Designing a nanobody against cytosolic fructose-1,6-bisphosphatase

The target is cytosolic fructose-1,6-bisphosphatase from flowering plants (Mesangiospermae), possibly one domain of it: MMCSVSPNRTCRYCVVFDPLDGSSNIDCGVSIGTIFGIYMVKDKDNVSLDDVLQPGKHMVAAGYCMYGSSCTLVLSTGNGVNGFTLDPSLGEFILTHPDIKIPKRGKLYSVNEGNAKNWDTPTAKFVEKCKFPKDGSSPKSLRYIGSMVADVHRTLLYGGIFLYPADKKSPNGKLRVLYEVFPMSFLMEQAGGQAFTGEQRALDLVPTKIHQRSPVFLGSYDDVEEIIALYAAEEKKA

The starting nanobody, numbered sequentially along its chain like the target: QVQLVETGGGLVQPGGSLRLSCTASGFTSSNSNRTWYRQAPGKQRELVAVIPSLSDYANYTDSVRGRFTISRDNTKNMVYLQMNSLKPEDTAVYYCNVFLGDSWGQGTQVTVSS

Modelled complex:
């Protein structure tokens, strides 16, 4: 994964990007994509890693480009979230999804259920509630493509929650903070959702390494609030 | 439709201070990136300051860093630019906007002259 600065005589922006997220799926035709986040440079004459090793809330823009049967660009410049589709005959992106807002609560959850043995208690309780709600509500449906850009894109449009928790082999999770967690969390918040790491608001995290990892729980505001509450309740028992 | 009104400009001596204000209506979200730009006569409009949508951590162009401070009051949908230690080269019309916005107000004139 690469972190790069757009070169010019007055370098104003730093772009952090994952050029091909989900590339393990490229040969089987599952959607993959490019994920990016953009910071402003503090000192154009002294650009350094410190310009990108910042909380995600300092970004001025973020987005992803998803490659499937068509090319979809989802972008926020800090004024909500818009979706564009590439028209190959024009060679231009057409605004097809203006002002995307995630539903406040959704009917879907997205997690690798194959890791269930390794989940912490709040994650396990949350997923149990999704399957077997005790309040008379309908169970959530599982959707998990295994390509983050695709799972998050569906979550953004239809609502619900995407979970990539820590496990015993990856105590800090597997997703990359700068070019996976931060851009997707930025988009969720701009669309009216939330993003949480299991410890804090995802965009408040202060990275110290370019390739740093974090767990993430993102999606519809009320769905994420429920797992925040479960983490808070578990902390009080300790 | 977004409407932007800049106020607080005026004539000051070098080393002086001014505080610019920006009111917005027609609603960009309270969580929008907020910006100040300036345009000197015969020059292109240039970015001066940005305050991100999701934090109060501001960024500034080099020529104003340490002298200017952007801030906002989201409850009133207001953005401010505190300009200290003003120099003649700060003379321009100042505009507020959202980041990469294409609707512009009339701006407010700042003139720094002895």
């Amino acid at each position: 994964m690469m972190c790069s600065v757009s070169p010019n005589r007055t370098c104003r922006y730093c772009v952090v990007f994952d050029p091909l997220d989900g590339s393990s799926n490229i040969d089987c035709g599952v959607s993959i994509g490019t994920i990016f986040g953009i910071y402003m440079v503090k000192d154009k004459d002294n650009v350094s890693l410190d310009d990108v090793l910042q909380p995600g809330k300092h970004m001025v823009a973020a987005g992803y480009c998803m490659y499937g049967s068509s090319c979809t660009l989802v972008l926020s410049t800090g004024n909500g979230v818009n979706g564009f589709t590439l028209d190959p005959s024009l060679g231009e992106f057409i605004l097809t999804h203006p002002d995307i807002k995630i539903p406040k609560r959704g009917k879907l959850y997205s997690v690798n259920e194959g890791n269930a043995k390794n989940w912490d208690t709040p994650t396990a309780k949350f997923v149990e509630k999704c399957k077997f709600p005790k309040d008379g509500s309908s169970p959530k449906s599982l959707r998990y493509i295994g390509s983050m850009v695709a799972d998050v894109h569906r979550t953004l449009l239809y609502g619900g929650i995407f979970l990539y928790p820590a496990d015993k082999k990856s105590p800090n999770g597997k997703l990359r903070v700068l070019y996976e967690v931060f851009p997707m969390s930025f988009l969720m918040e701009q669309a009216g959702g939330q993003a949480f790491t299991g410890e804090q608001r995802a965009l408040d995290l202060v990275p110290t390494k370019i390739h740093q990892r974090s767990p993430v729980f993102l999606g519809s505001y009320d769905d994420v609030e429920e797992i925040i509450a479960l983490y808070a309740a578990e902390e009080k028992k300790a | 439709q977004v409407q932007l009104v800049e106020t607080g400009g005026g004539l000051v001596q070098p080393g002086g201070s001014l505080r610019l204000s920006c009111t917005a209506s027609g609603f960009t979200s309270s969580n929008s990136n907020r910006t100040w730009y300036r345009q000197a006569p015969g020059k292109q409009r240039e970015l001066v300051a940005v305050i991100p949508s999701l934090s109060d951590y501001a960024n500034y162009t080099d020529s104003v860093r340490g002298r200017f401070t952007i801030s906002r009051d989201n409850t009133k949908n207001m953005v401010y630019l505190q300009m200290n230690s003003l120099k003649p080269e700060d003379t321009a019309v100042y505009y507020c906007n959202v980041f990469l916005g294409d609707s512009w107000g009339q701006g407010t004139q700042v003139t720094v002259s002895s």

All structures and changes in binding described here come from computer prediction, not from experiment.

Round 1 makes the replacement Asn59Met in the binder's CDR2, where the asparagine rests against the target's Met40. The variant is predicted to bind more tightly and becomes the best design so far. Met59 touches the same residue, and a flexible, nonpolar chain probably suits a methionine neighbor better than an amide does. The gain comes despite lost contacts with the target's Lys42, Lys44 and Lys57.

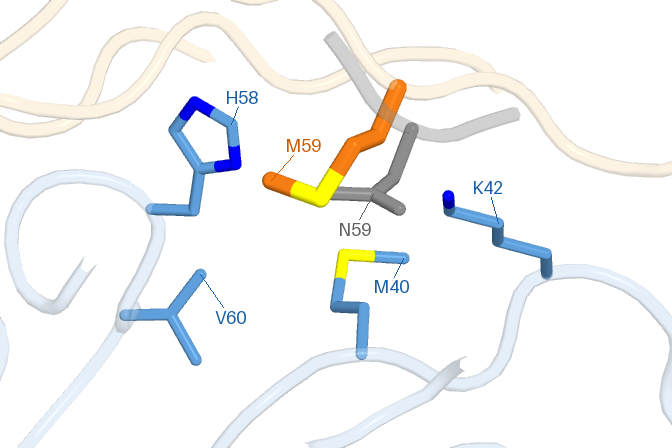
Asn59Met beside target Met40, Lys42, His58 and Val60, with the old side chain in gray, the new one in orange and target residues in blue. Here and below, any dashes link polar atoms that lie close in one sampled model; the text counts only contacts that most of the models share.

Round 2 tries Ser32Ala + Tyr57Phe. Ser32, in CDR1, hydrogen-bonds to the target's Asn79, while Tyr57, in CDR2, hydrogen-bonds to target Lys42 and lies against His58. The design ranks about the same and is not kept. Both hydrogen bonds disappear, but Ala32 still touches Asn79 and Phe57 still meets His58, suggesting that neither hydroxyl is essential.

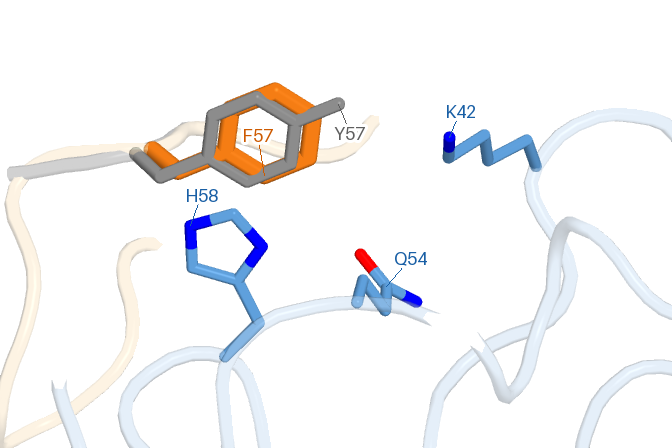
Tyr57Phe with target Lys42, Gln54 and His58.

Round 3 combines Leu54Asp + Met59Gln in CDR2. Leu54 sits against the target's Lys57 and Phe186, with a backbone hydrogen bond to Arg201, and Met59 contacts target Met40. The variant ranks far worse and is dropped. It cannot be placed reliably on the target, so its contacts are unknown. Both replacements put polar groups where nonpolar ones were packing, and either could be responsible.

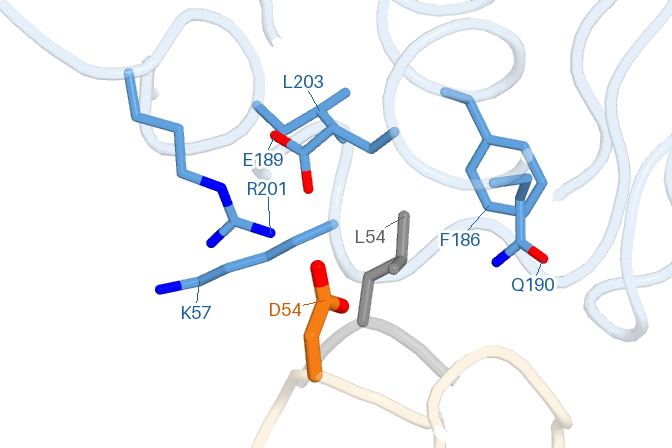
Leu54Asp laid onto the earlier design's pose, among target Lys57, Phe186, Glu189, Gln190, Arg201 and Leu203.

Round 4 turns to CDR3 with Phe99Ser. The phenylalanine ring lies against the target's Tyr13, Val60 and Thr77. The modelled interface improves, and the serine is carried forward. Ser99 hydrogen-bonds through its backbone to Thr77, donates or accepts a hydrogen bond at the backbone of target Gly78, and touches Asn79. These polar contacts with the target loop may make up for the missing ring in this setting.

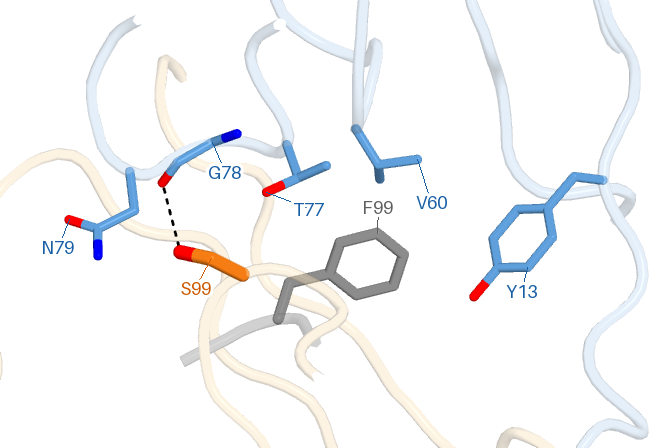
Phe99Ser with target Tyr13, Val60, Thr77, Gly78 and Asn79.

Round 5 tests Asn33Thr + Pro52Leu. In CDR1, Asn33 hydrogen-bonds to the backbone of target Val60 and Thr77, touches Val60, and shares a backbone-to-backbone hydrogen bond with Gly78. Pro52, in CDR2, rests on target His58. The result is a predicted gain, and both replacements stay. Thr33 gives up the asparagine's side-chain bonds but keeps the backbone link to Gly78 and nestles against it. Leu52 reaches Val60 as well as His58, while the binder's Ser99 shifts its hydrogen bonding from Gly78 toward Thr77. Leucine's added nonpolar contact is a plausible benefit, though the effects of the two replacements cannot be separated.

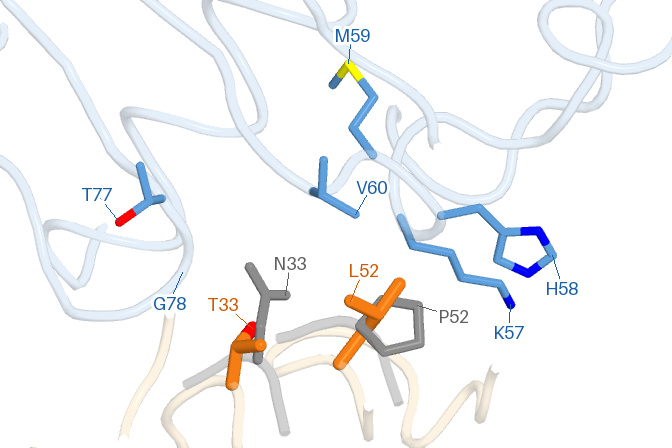
Asn33Thr + Pro52Leu with target His58, Val60, Thr77 and Gly78.

Round 6 introduces Ser53Thr + Met59Val in CDR2. Ser53 touches the target's Gly78 and hydrogen-bonds to Gln190, and Met59 leans on target Met40. The predicted loss is large, so the pair is discarded. The new residues keep the same partners, leaving the drop unexplained by the contacts. Both branch close to the backbone, which might fit poorly at either site.

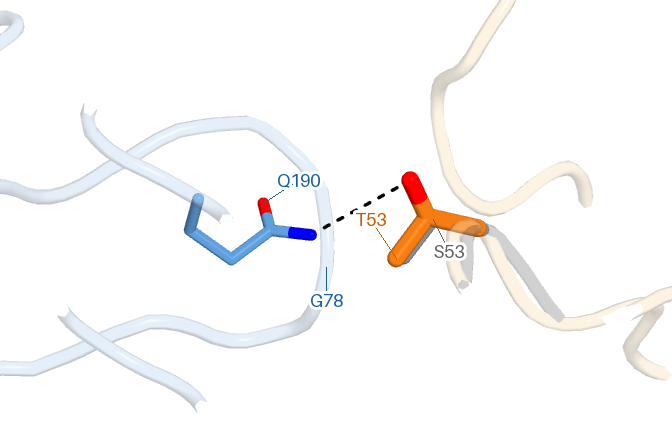
Ser53Thr with target Gly78 and Gln190.

Round 7 makes the single replacement Leu54Gln. The leucine now lies against the target's Phe186, Glu189 and Gln190, with its backbone still bonded to Arg201. This variant is predicted to bind much more weakly, and leucine stays. Gln54 keeps the backbone bond, adds a hydrogen bond to Gln190, and touches Lys57, Phe186, Gln190 and Leu203. Wider contact is no help here, perhaps because a polar amide is costly to bury beside Phe186 and Leu203.

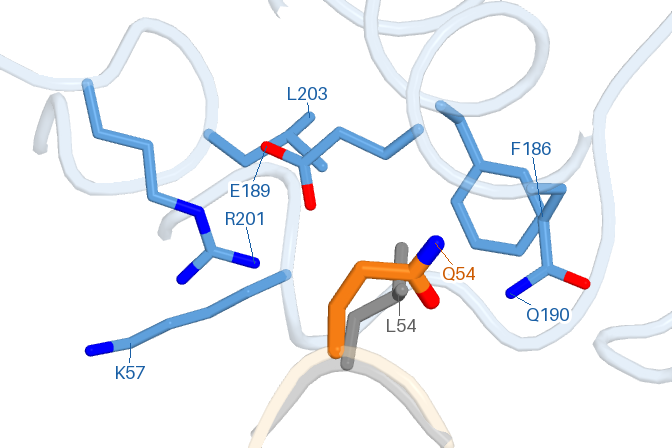
Leu54Gln among target Lys57, Phe186, Glu189, Gln190, Arg201 and Leu203.

Round 8 tries Leu100Val in CDR3, where the leucine touches the target's Thr77. The design ranks worse and is set aside. Val100 still meets Thr77, and the binder's Ser99 now packs there too, so the contacts offer no clear cause. The shorter side chain may simply cover the threonine less well.

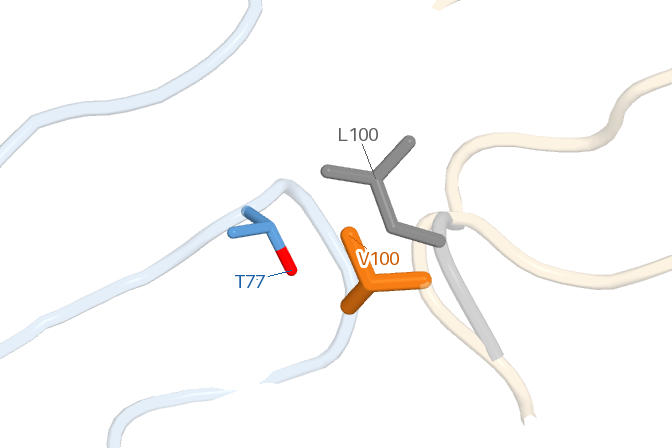
Leu100Val beside target Thr77.

Round 9 pairs Ser32Asn + Leu52Thr. Ser32 rests against the target's Asn79, and Leu52 spans target His58 and Val60. The variant ranks far worse, and neither replacement is kept. No trustworthy binding arrangement emerges. Threonine may offer too little nonpolar surface at position 52, or asparagine may crowd position 32, but this round cannot distinguish the two.

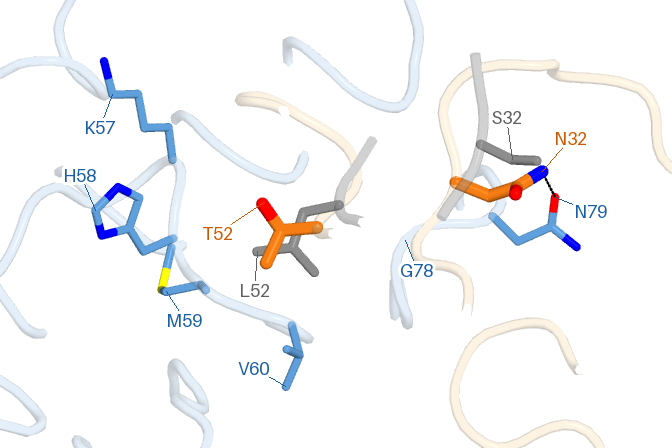
Ser32Asn + Leu52Thr with target His58, Val60, Gly78 and Asn79.

Round 10 applies Ser32Pro + Ser99Phe. Ser32 touches the target's Asn79, while Ser99 hydrogen-bonds to both the side chain and the backbone of target Thr77. The modelled interface improves, making this the best design so far. Pro32 keeps the Asn79 contact, and the restored Phe99 again covers Tyr13, Val60 and Thr77. The binder's Thr28 and Ser29 gain packing on target Asp99 and Asn79, respectively, while its Val98 leaves Asn79. Proline may steady CDR1 in a useful shape. Since removing Phe99 helped in round 4, either the ring's value depends on its surroundings or the proline supplies this gain.

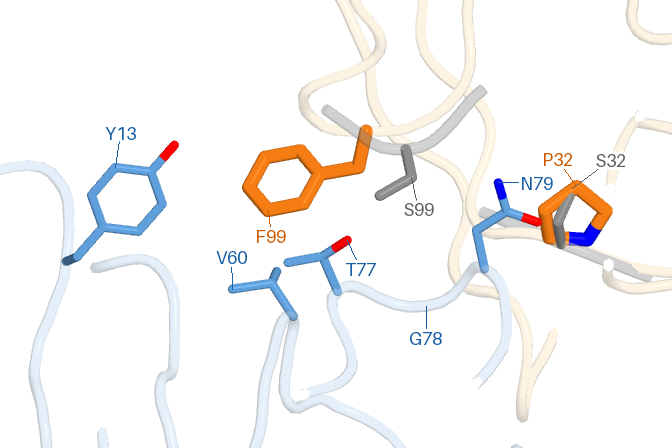
Ser32Pro + Ser99Phe with target Tyr13, Val60, Thr77, Gly78 and Asn79.

Round 11 tests Leu54Arg, replacing a residue that contacts the target's Phe186 and Glu189 and bonds through its backbone to Arg201. The modelled interface deteriorates sharply, and the arginine is not adopted. Arg54 forms a salt bridge with Glu189, but brings its positive charge near Arg201 and loses both the Phe186 contact and the backbone bond. The binder's Ser55 also parts from target Lys57. The salt bridge apparently cannot make up for these changes.

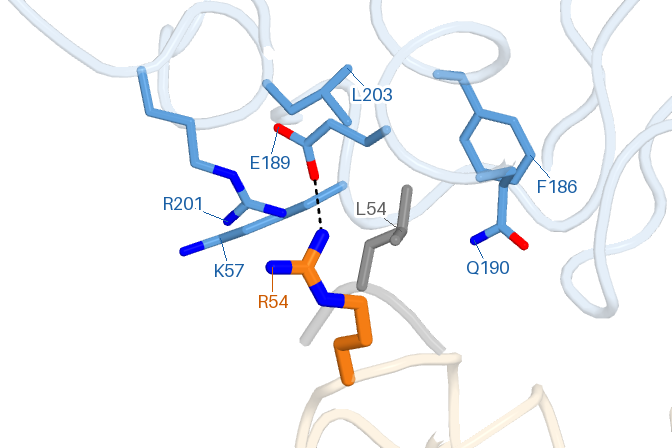
Leu54Arg with target Lys57, Phe186, Glu189 and Arg201.

Round 12 makes Leu54Trp, starting from the same leucine contacts with target Phe186, Glu189 and Arg201. A large predicted loss follows, and leucine is retained. Trp54 lies on Glu189 and Gln190, without the Phe186 contact or the Arg201 bond. The binder's Ser53 no longer touches target Gly78, and Ser55 loses its hydrogen bond to the Lys57 backbone. The ring is probably too bulky and displaces the loop.

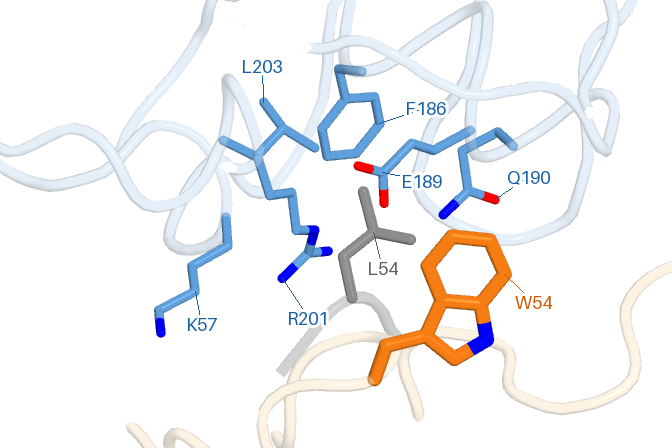
Leu54Trp with target Phe186, Glu189, Gln190 and Arg201.

Round 13 changes CDR1 with Phe27Leu + Thr28Asn. Phe27 only grazes the target's Asn79, while Thr28 hydrogen-bonds to that residue's side chain and backbone and touches target Asp99. The variant is predicted to bind more tightly, and both replacements are kept. Leu27 remains marginal to the interface. Asn28 packs against Asn79 and Asp99, and its backbone hydrogen-bonds to Asn79 and target Lys101. The binder's Phe99 also gains a backbone bond to target Thr77. A better-seated CDR1 backbone could explain the gain, and either replacement could contribute.

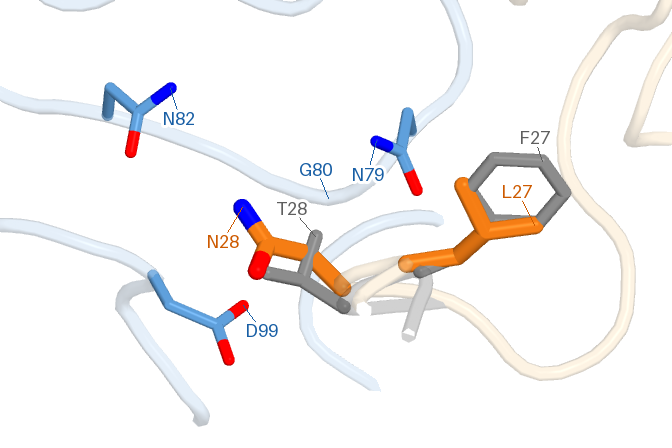
Phe27Leu + Thr28Asn with target Asn79, Gly80, Asn82 and Asp99.

Round 14 tries Leu54Ile + Tyr57Phe. Leu54 meets the target's Phe186 and Glu189 and bonds to Arg201, and Tyr57 lies against target His58. The design ranks worse and is not carried forward. Phe57 keeps the His58 contact, whereas Ile54 retains only Phe186. Because Tyr57Phe was part of a neutral pair in round 2, isoleucine's different branching is the likelier cause, though it is not tested alone.

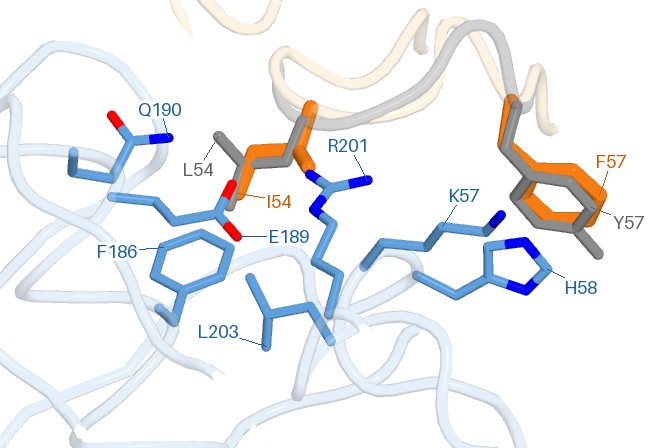
Leu54Ile + Tyr57Phe with target His58, Phe186, Glu189 and Arg201.

The best design overall comes from round 13. It carries Phe27Leu + Thr28Asn + Ser32Pro + Asn33Thr + Pro52Leu + Asn59Met and ranks far better than the start, with a confidently predicted interface.

Its sequence is: QVQLVETGGGLVQPGGSLRLSCTASGLNSSNPTRTWYRQAPGKQRELVAVILSLSDYAMYTDSVRGRFTISRDNTKNMVYLQMNSLKPEDTAVYYCNVFLGDSWGQGTQVTVSS

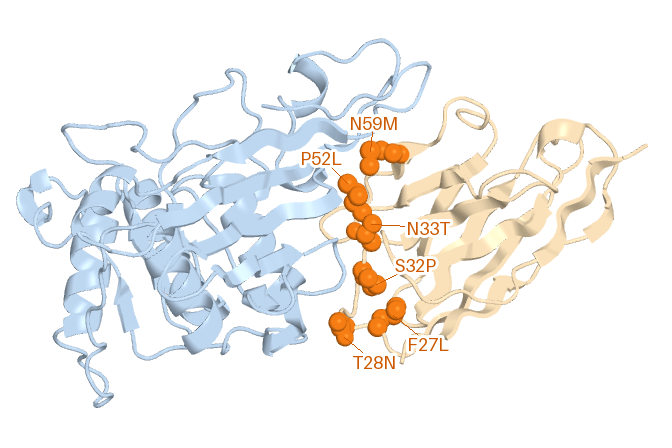
The final complex, with the target in pale blue, the binder in pale orange and side chains that differ from the start as orange spheres.

Against this target, the predictions favor a binder that fits closely along the loop from Thr77 to Asn79, largely through backbone hydrogen bonds. Binder Asn28, Ser29, Pro32 and Thr33 provide that fit in CDR1, and Ser53 links target Gly78 to Gln190. Position 99 accommodates either a serine bonding to the loop or, as in the best design, a phenylalanine covering target Tyr13, Val60 and Thr77. Beside it, leucine is preferred to valine at position 100.

In CDR2, the predictions favor nonpolar side chains of the right shape: Leu52 over target His58 and Val60, Met59 against Met40, an aromatic ring at position 57 beside His58, and especially Leu54 against Phe186 and Glu189, with its backbone bonded to Arg201. They argue against polar, charged or bulky replacements at position 54, even ones that add a hydrogen bond or salt bridge. Isoleucine at 54, threonine at 52 or 53, glutamine or valine at 59 and asparagine at 32 also warrant caution, although each appears only as part of a pair that ranks worse.